Designing a nanobody against Listeria FliJ

The target is the flagellar protein FliJ from Listeria: MSYQLENILQGIHKSLQEAIESGATSQVENLQFEKQVYEKRLMRLKLRTFLQGRVQQLVWKSQDQLNQEKHQFESWFQDMNHIENRLKLSFDSQTGEAIGHKLMHERNQVLRDYGDDYRALVKSIKIK

The starting nanobody, numbered sequentially along its chain: EVQLVESGGGLVQAGGSLRLSCVASGITIEDYAIAWYRQPPGNERDWVATIDDDQIKYADSVKGRFTVSRDNAKNTLYLQMNSLEPEDTATYYCWDYENRIWGQGTLVTVSS

All structures and binding outcomes here are computed predictions, not lab measurements.

The first step gives the binder glutamate in place of Tyr32 in CDR1, tyrosine in place of Lys57 in CDR2 and leucine in place of Arg100 in CDR3. Our model suggests that these changes severely hinder recognition, and it finds no reliable pose. In the parent, the best design so far, Lys57 rests on target Phe33, while Arg100 packs against target Ile8 and hydrogen-bonds to Tyr38. Leucine cannot make that bond, which may contribute.

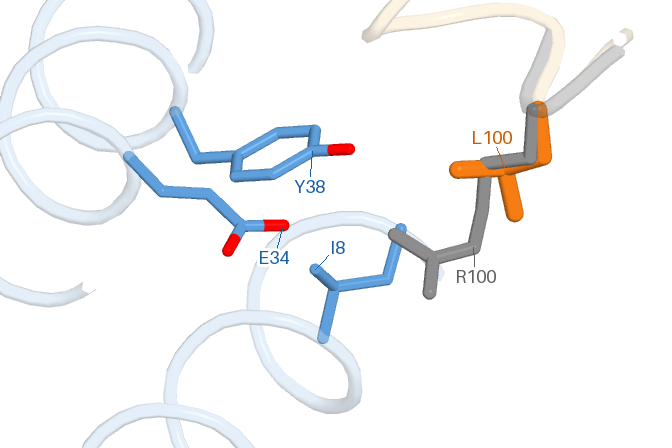
Leucine (new, orange) in place of Arg100 (old, gray), overlaid on the parent's pose beside target Ile8, Glu34 and Tyr38 (blue). Each close-up shows one of several predicted models, with close polar atoms joined by dashes; only those that persist from model to model count as bonds in the text.

With asparagine in place of Tyr32 and proline in place of CDR2's Thr50, the variant is predicted to be a much stronger binder, and it becomes the parent. Position 32 still grazes target Arg41, and position 50 still lies against target Phe33. New hydrogen bonds appear in the framework, from binder Tyr37 to target Asn30 and from binder Trp47 to target Ser26. Perhaps the pair seats the binder better, though neither change can be credited alone.

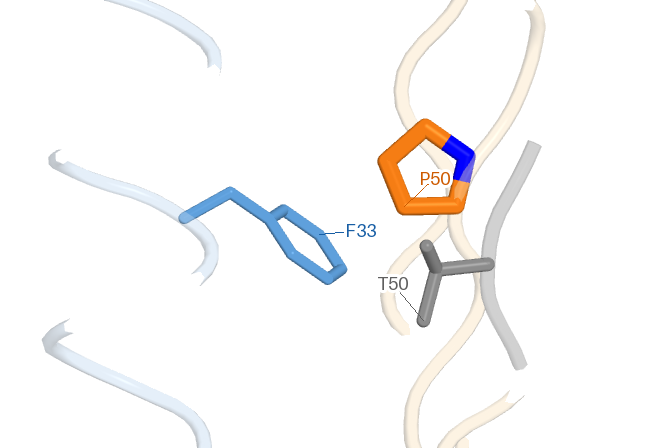
Proline in place of Thr50, with target Phe33.

Carrying threonine in place of Pro50, valine in place of Lys57 and aspartate in place of CDR3's Glu98, the modelled complex appears far less stable. Aspartate keeps the salt bridge to target Arg41, but valine no longer reaches target Glu29. Binder Trp47 also loses its bonds to target Ser26, consistent with proline helping to position the framework.

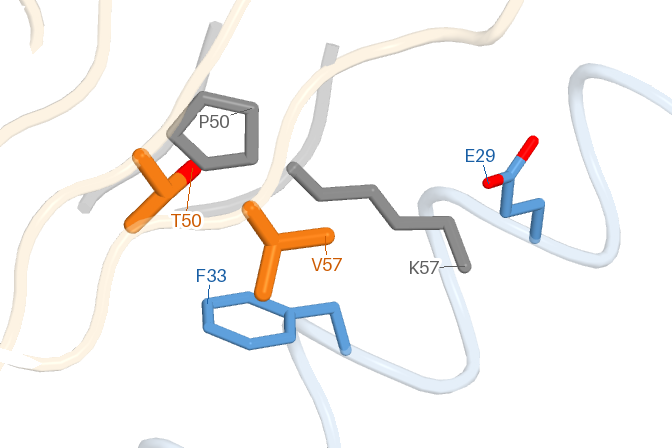
Valine in place of Lys57 and threonine in place of Pro50, with target Glu29 and Phe33.

Lysine in place of Pro50, glutamate in place of CDR2's Gln55 and histidine in place of CDR3's Tyr97 raise a flag for a possible large loss of predicted affinity. Lys50 bonds to target Asn30 and Glu34, Glu55 settles on target Phe33, and His97 hydrogen-bonds to target Glu34. Yet binder Tyr37 and Trp47 lose their hydrogen bonds, and the new polar contacts apparently do not compensate.

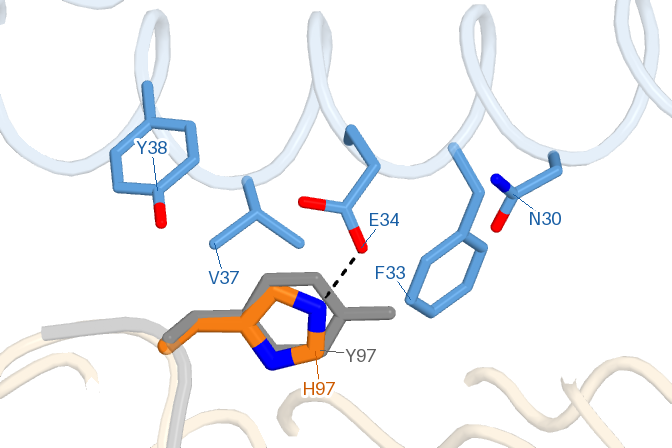
Histidine in place of Tyr97, with target Asn30, Phe33, Glu34, Val37 and Tyr38.

Our model suggests that asparagine in place of Pro50, with arginine in place of CDR2's Asp52, greatly hinders recognition. No dependable pose emerges. The parent's Asp52 forms salt bridges with target Lys40 and Arg41, so arginine would probably face repulsion there.

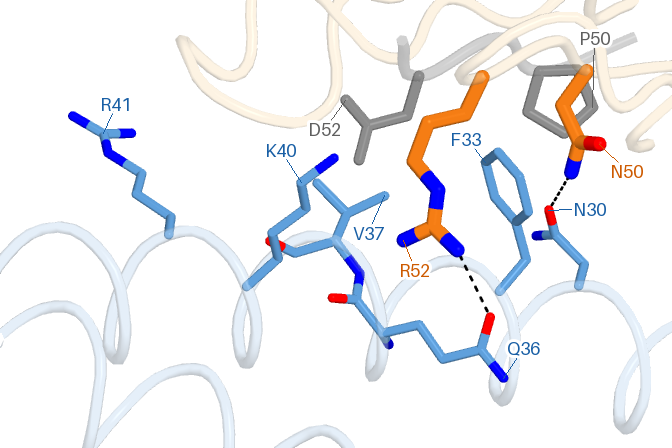
Arginine in place of Asp52 and asparagine in place of Pro50, with target residues including Phe33, Lys40 and Arg41.

A variant with glycine in place of both Asp52 and Arg100 is predicted to bind far more weakly, and its placement is uncertain. Glycine has no side chain to replace Asp52's salt bridges and packing on target Phe33 and Val37, or Arg100's contacts, which in this parent include a salt bridge to target Glu34.

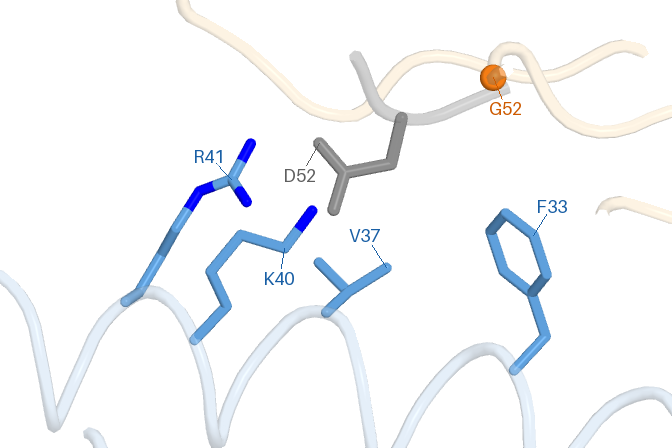
Glycine in place of Asp52, overlaid on the parent's pose with target Phe33, Val37, Lys40 and Arg41.

With aspartate in place of Glu98 and methionine in place of Arg100, the computed complex looks much less stable. Asp98 still pairs with target Arg41, but Met100 leaves target Ile8, Glu34 and Tyr38 for Met1 and Gln4. Binder Tyr37 also switches from target Asn30 to Glu34. Losing arginine's polar contacts plausibly lets the interface shift.

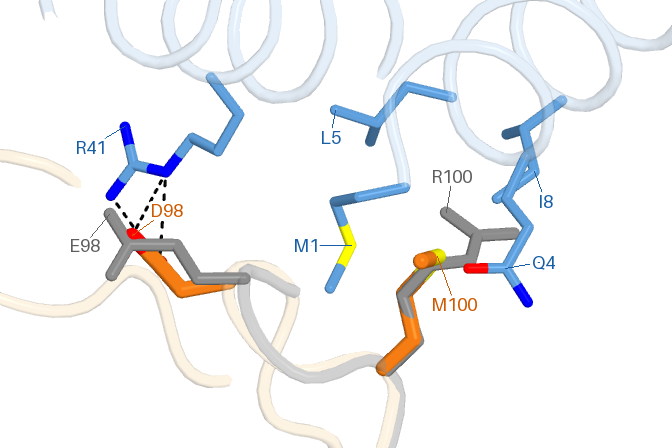
Methionine in place of Arg100 and aspartate in place of Glu98, with the parent overlaid on the new pose near target Met1, Gln4, Ile8 and Arg41.

Tryptophan in place of Tyr97, phenylalanine in place of Glu98 and proline in place of Arg100 are flagged for a possible steep drop in predicted affinity. The model cannot place this variant confidently. The parent's Tyr97 fits against target Glu34, Val37 and Tyr38, where a larger ring may be crowded, and the other changes remove both CDR3 charges that pair with the target.

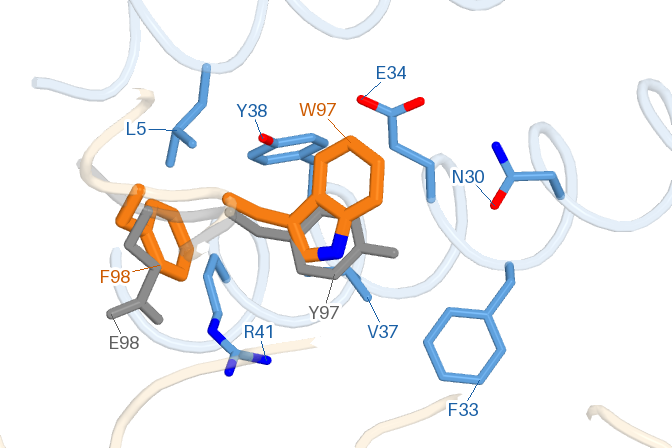
Tryptophan in place of Tyr97 and phenylalanine in place of Glu98, overlaid on the parent's pose near target Val37, Tyr38 and Arg41.

The model suggests that valine in place of CDR1's Ala33 and proline in place of CDR2's Asp53 sharply impair recognition, leaving no convincing pose. Ala33 sits against target Val37, perhaps with little room to spare. Proline cannot reproduce Asp53's salt bridges to target Lys40 and Arg44, and may also distort the loop.

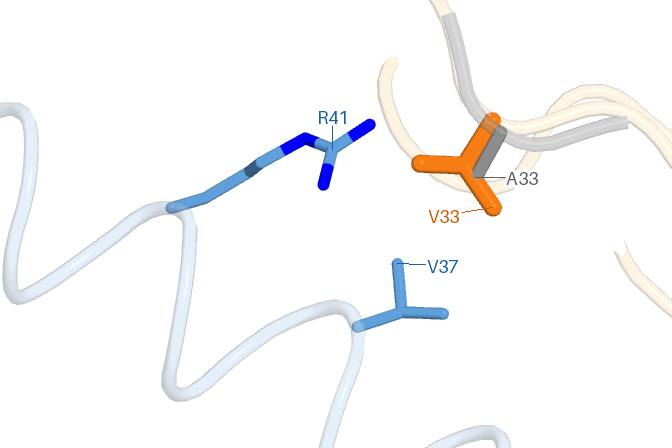
Valine in place of Ala33, overlaid on the parent's pose with target Val37 and Arg41.

Given valine in place of CDR2's Ile51, tryptophan in place of Tyr97 and isoleucine in place of Arg100, the nanobody is expected to be a far weaker binder. Again the pose is unresolved. Ile51 only brushes target Phe33, so the likelier causes are the bulkier ring at 97 and the loss of Arg100's polar contacts.

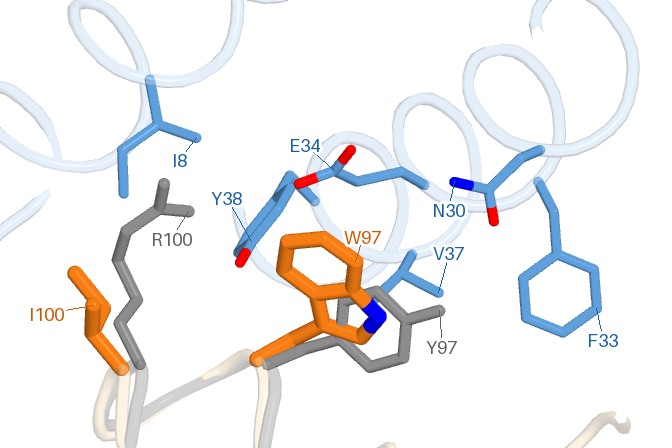
Tryptophan in place of Tyr97 and isoleucine in place of Arg100, overlaid on the parent's pose near target Ile8, Glu34, Val37 and Tyr38.

Carrying methionine in place of CDR1's Ile34, glutamate in place of Asp53 and aspartate in place of Glu98, the predicted complex appears more stable, and this becomes the parent. Binder position 34 makes no consistent target contact before or after. Glu53 keeps the salt bridges to target Lys40 and Arg44, and Asp98 keeps the one to Arg41 while giving up its packing there. Binder Arg100 loses its salt bridge to target Glu34. The contacts do not explain the gain, but both acidic positions evidently tolerate a different length.

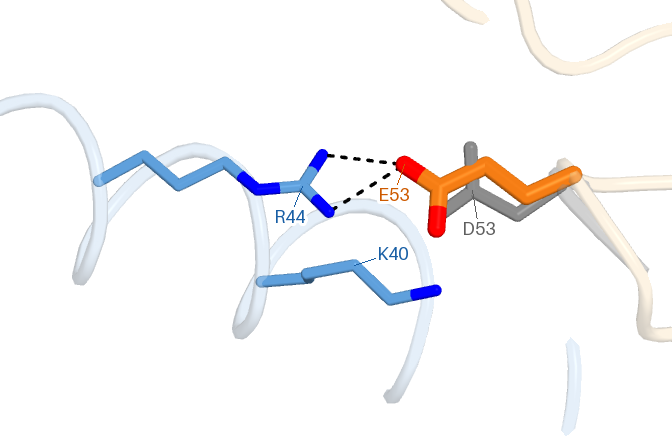
Glutamate in place of Asp53, with target Lys40 and Arg44.

Glycine in place of Asn32, isoleucine in place of Pro50 and valine in place of Ile51 draw a flag for a possible loss of predicted affinity. Ile50 packs on target Phe33 as proline did, and the other two positions remain peripheral. The contacts offer no explanation, though a more flexible backbone could play a part.

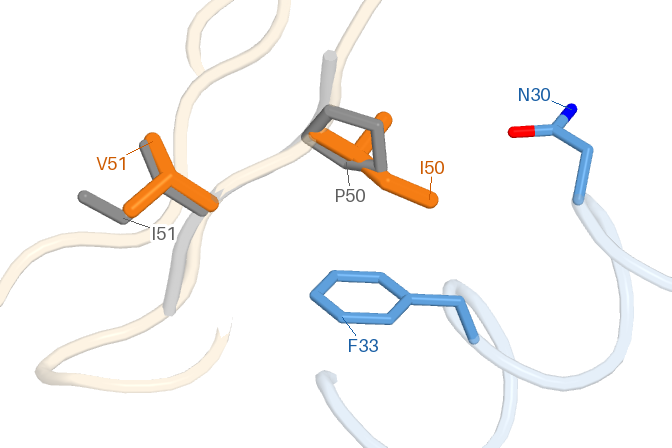
Isoleucine in place of Pro50 and valine in place of Ile51, with target Asn30 and Phe33.

Our model suggests that proline in place of Asp98 and valine in place of Arg100 badly hinder recognition, with no trustworthy pose. These nonpolar side chains can supply neither the salt bridge to target Arg41 nor the hydrogen bond to target Tyr38.

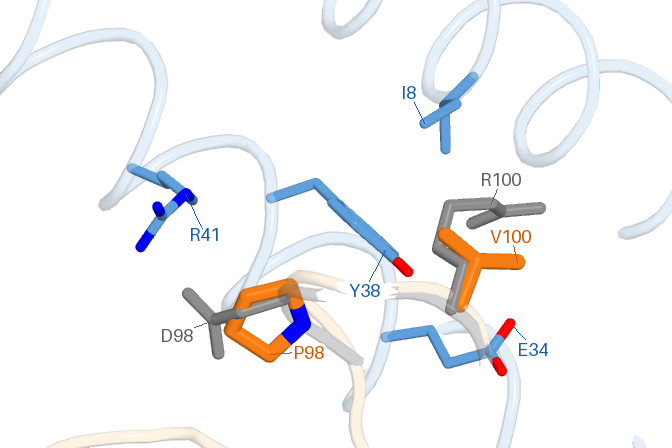
Valine in place of Arg100 and proline in place of Asp98, with target Ile8, Glu34, Tyr38 and Arg41.

With arginine in place of Lys57 and aspartate in place of Tyr97, the variant is predicted to bind much more weakly and has no settled pose. Arginine keeps the charge that now pairs Lys57 with target Glu29. Aspartate is more suspect, since it removes the ring lying on target Val37 and Tyr38 and puts a negative charge near target Glu34.

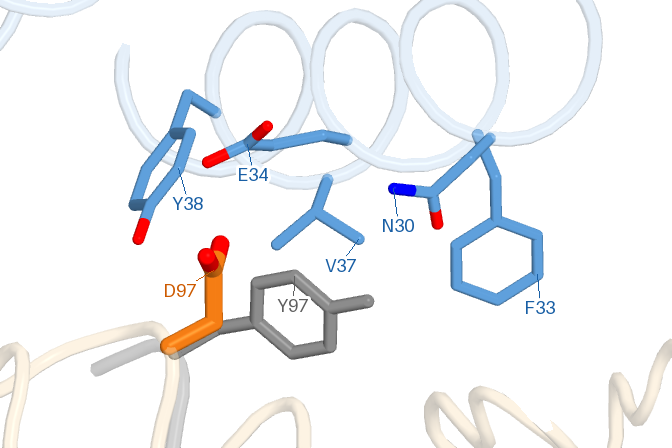
Aspartate in place of Tyr97, overlaid on the parent's pose near target Glu34, Val37 and Tyr38.

Bearing asparagine in place of CDR1's Asp31, leucine in place of Ile51 and glutamate in place of Arg100, the modelled complex appears far less stable. Positions 31 and 51 stay marginal, but Glu100 only skims target Ile8 and Tyr38, without arginine's hydrogen bond. The bonds from binder Tyr37 to target Asn30 and from binder Tyr97's backbone to target Tyr38 also vanish.

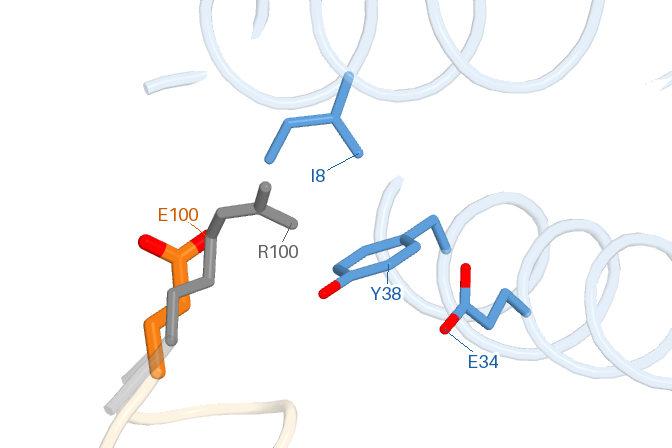
Glutamate in place of Arg100, with target Ile8, Glu34 and Tyr38.

Tyrosine in place of Asp31 and leucine in place of Ile51 are flagged as probably neutral for predicted affinity, so the parent stays. Before and after, these positions merely brush target Arg41 and Phe33, respectively. Their tolerance points to Glu100 as the main cause of the previous step's loss.

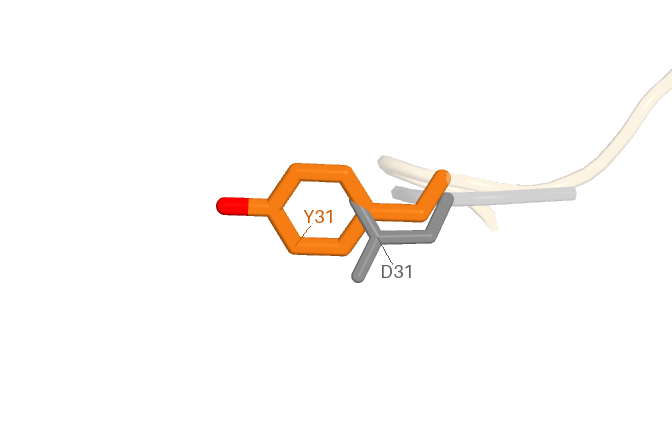
Tyrosine in place of Asp31, with no target residue close enough to be drawn.

The model suggests that glycine in place of Ala33, leucine in place of Lys57 and serine in place of Tyr97 strongly hinder recognition, and it offers no reliable pose. Glycine and serine would strip packing from target Val37, while leucine cannot form a salt bridge with target Glu29.

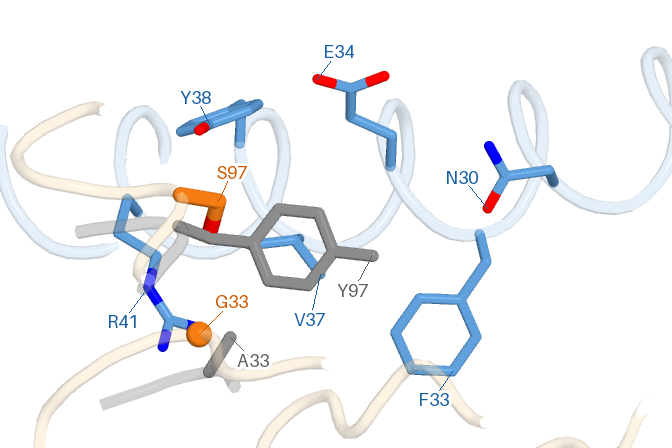
Serine in place of Tyr97 and glycine in place of Ala33, overlaid on the parent's pose near target Val37, Tyr38 and Arg41.

The best design overall carries Asn32, Met34, Pro50, Glu53 and Asp98. It is predicted to bind far better than the start, with moderate confidence in its interface.

Its sequence: EVQLVESGGGLVQAGGSLRLSCVASGITIEDNAMAWYRQPPGNERDWVAPIDEDQIKYADSVKGRFTVSRDNAKNTLYLQMNSLEPEDTATYYCWDYDNRIWGQGTLVTVSS

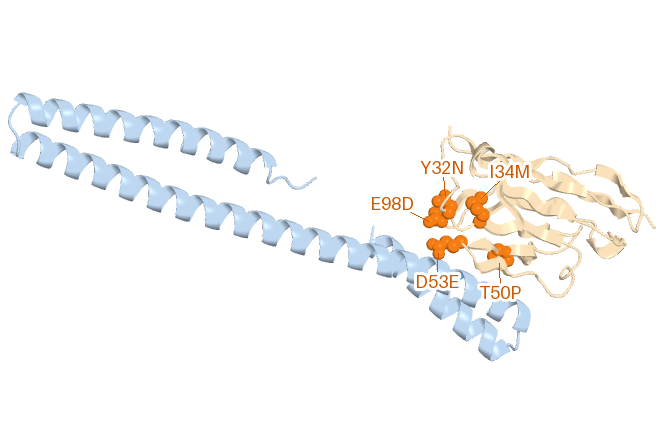
The final complex, with the target pale blue, the binder pale orange and side chains that differ from the start as orange spheres.

Against this helical face of FliJ, the predictions favor acidic binder residues at 52, 53 and 98, facing target Lys40, Arg41 and Arg44. Around target Phe33, Val37 and Tyr38, they favor close packing from a small Ala33, a rigid Pro50 and an aromatic Tyr97. They also favor binder Lys57 paired with target Glu29, binder Arg100 reaching target Ile8 and Tyr38, and framework hydrogen bonds from Tyr37 and Trp47 to target Asn30 and Ser26.

Binder positions 31 and 51 seem to have some freedom. The predictions argue against removing the three acidic charges, replacing Arg100 with a nonpolar or acidic residue, resizing Ala33 or Tyr97, or trading away Pro50 or Lys57. Because every step combined changes, these single-position preferences remain inferences.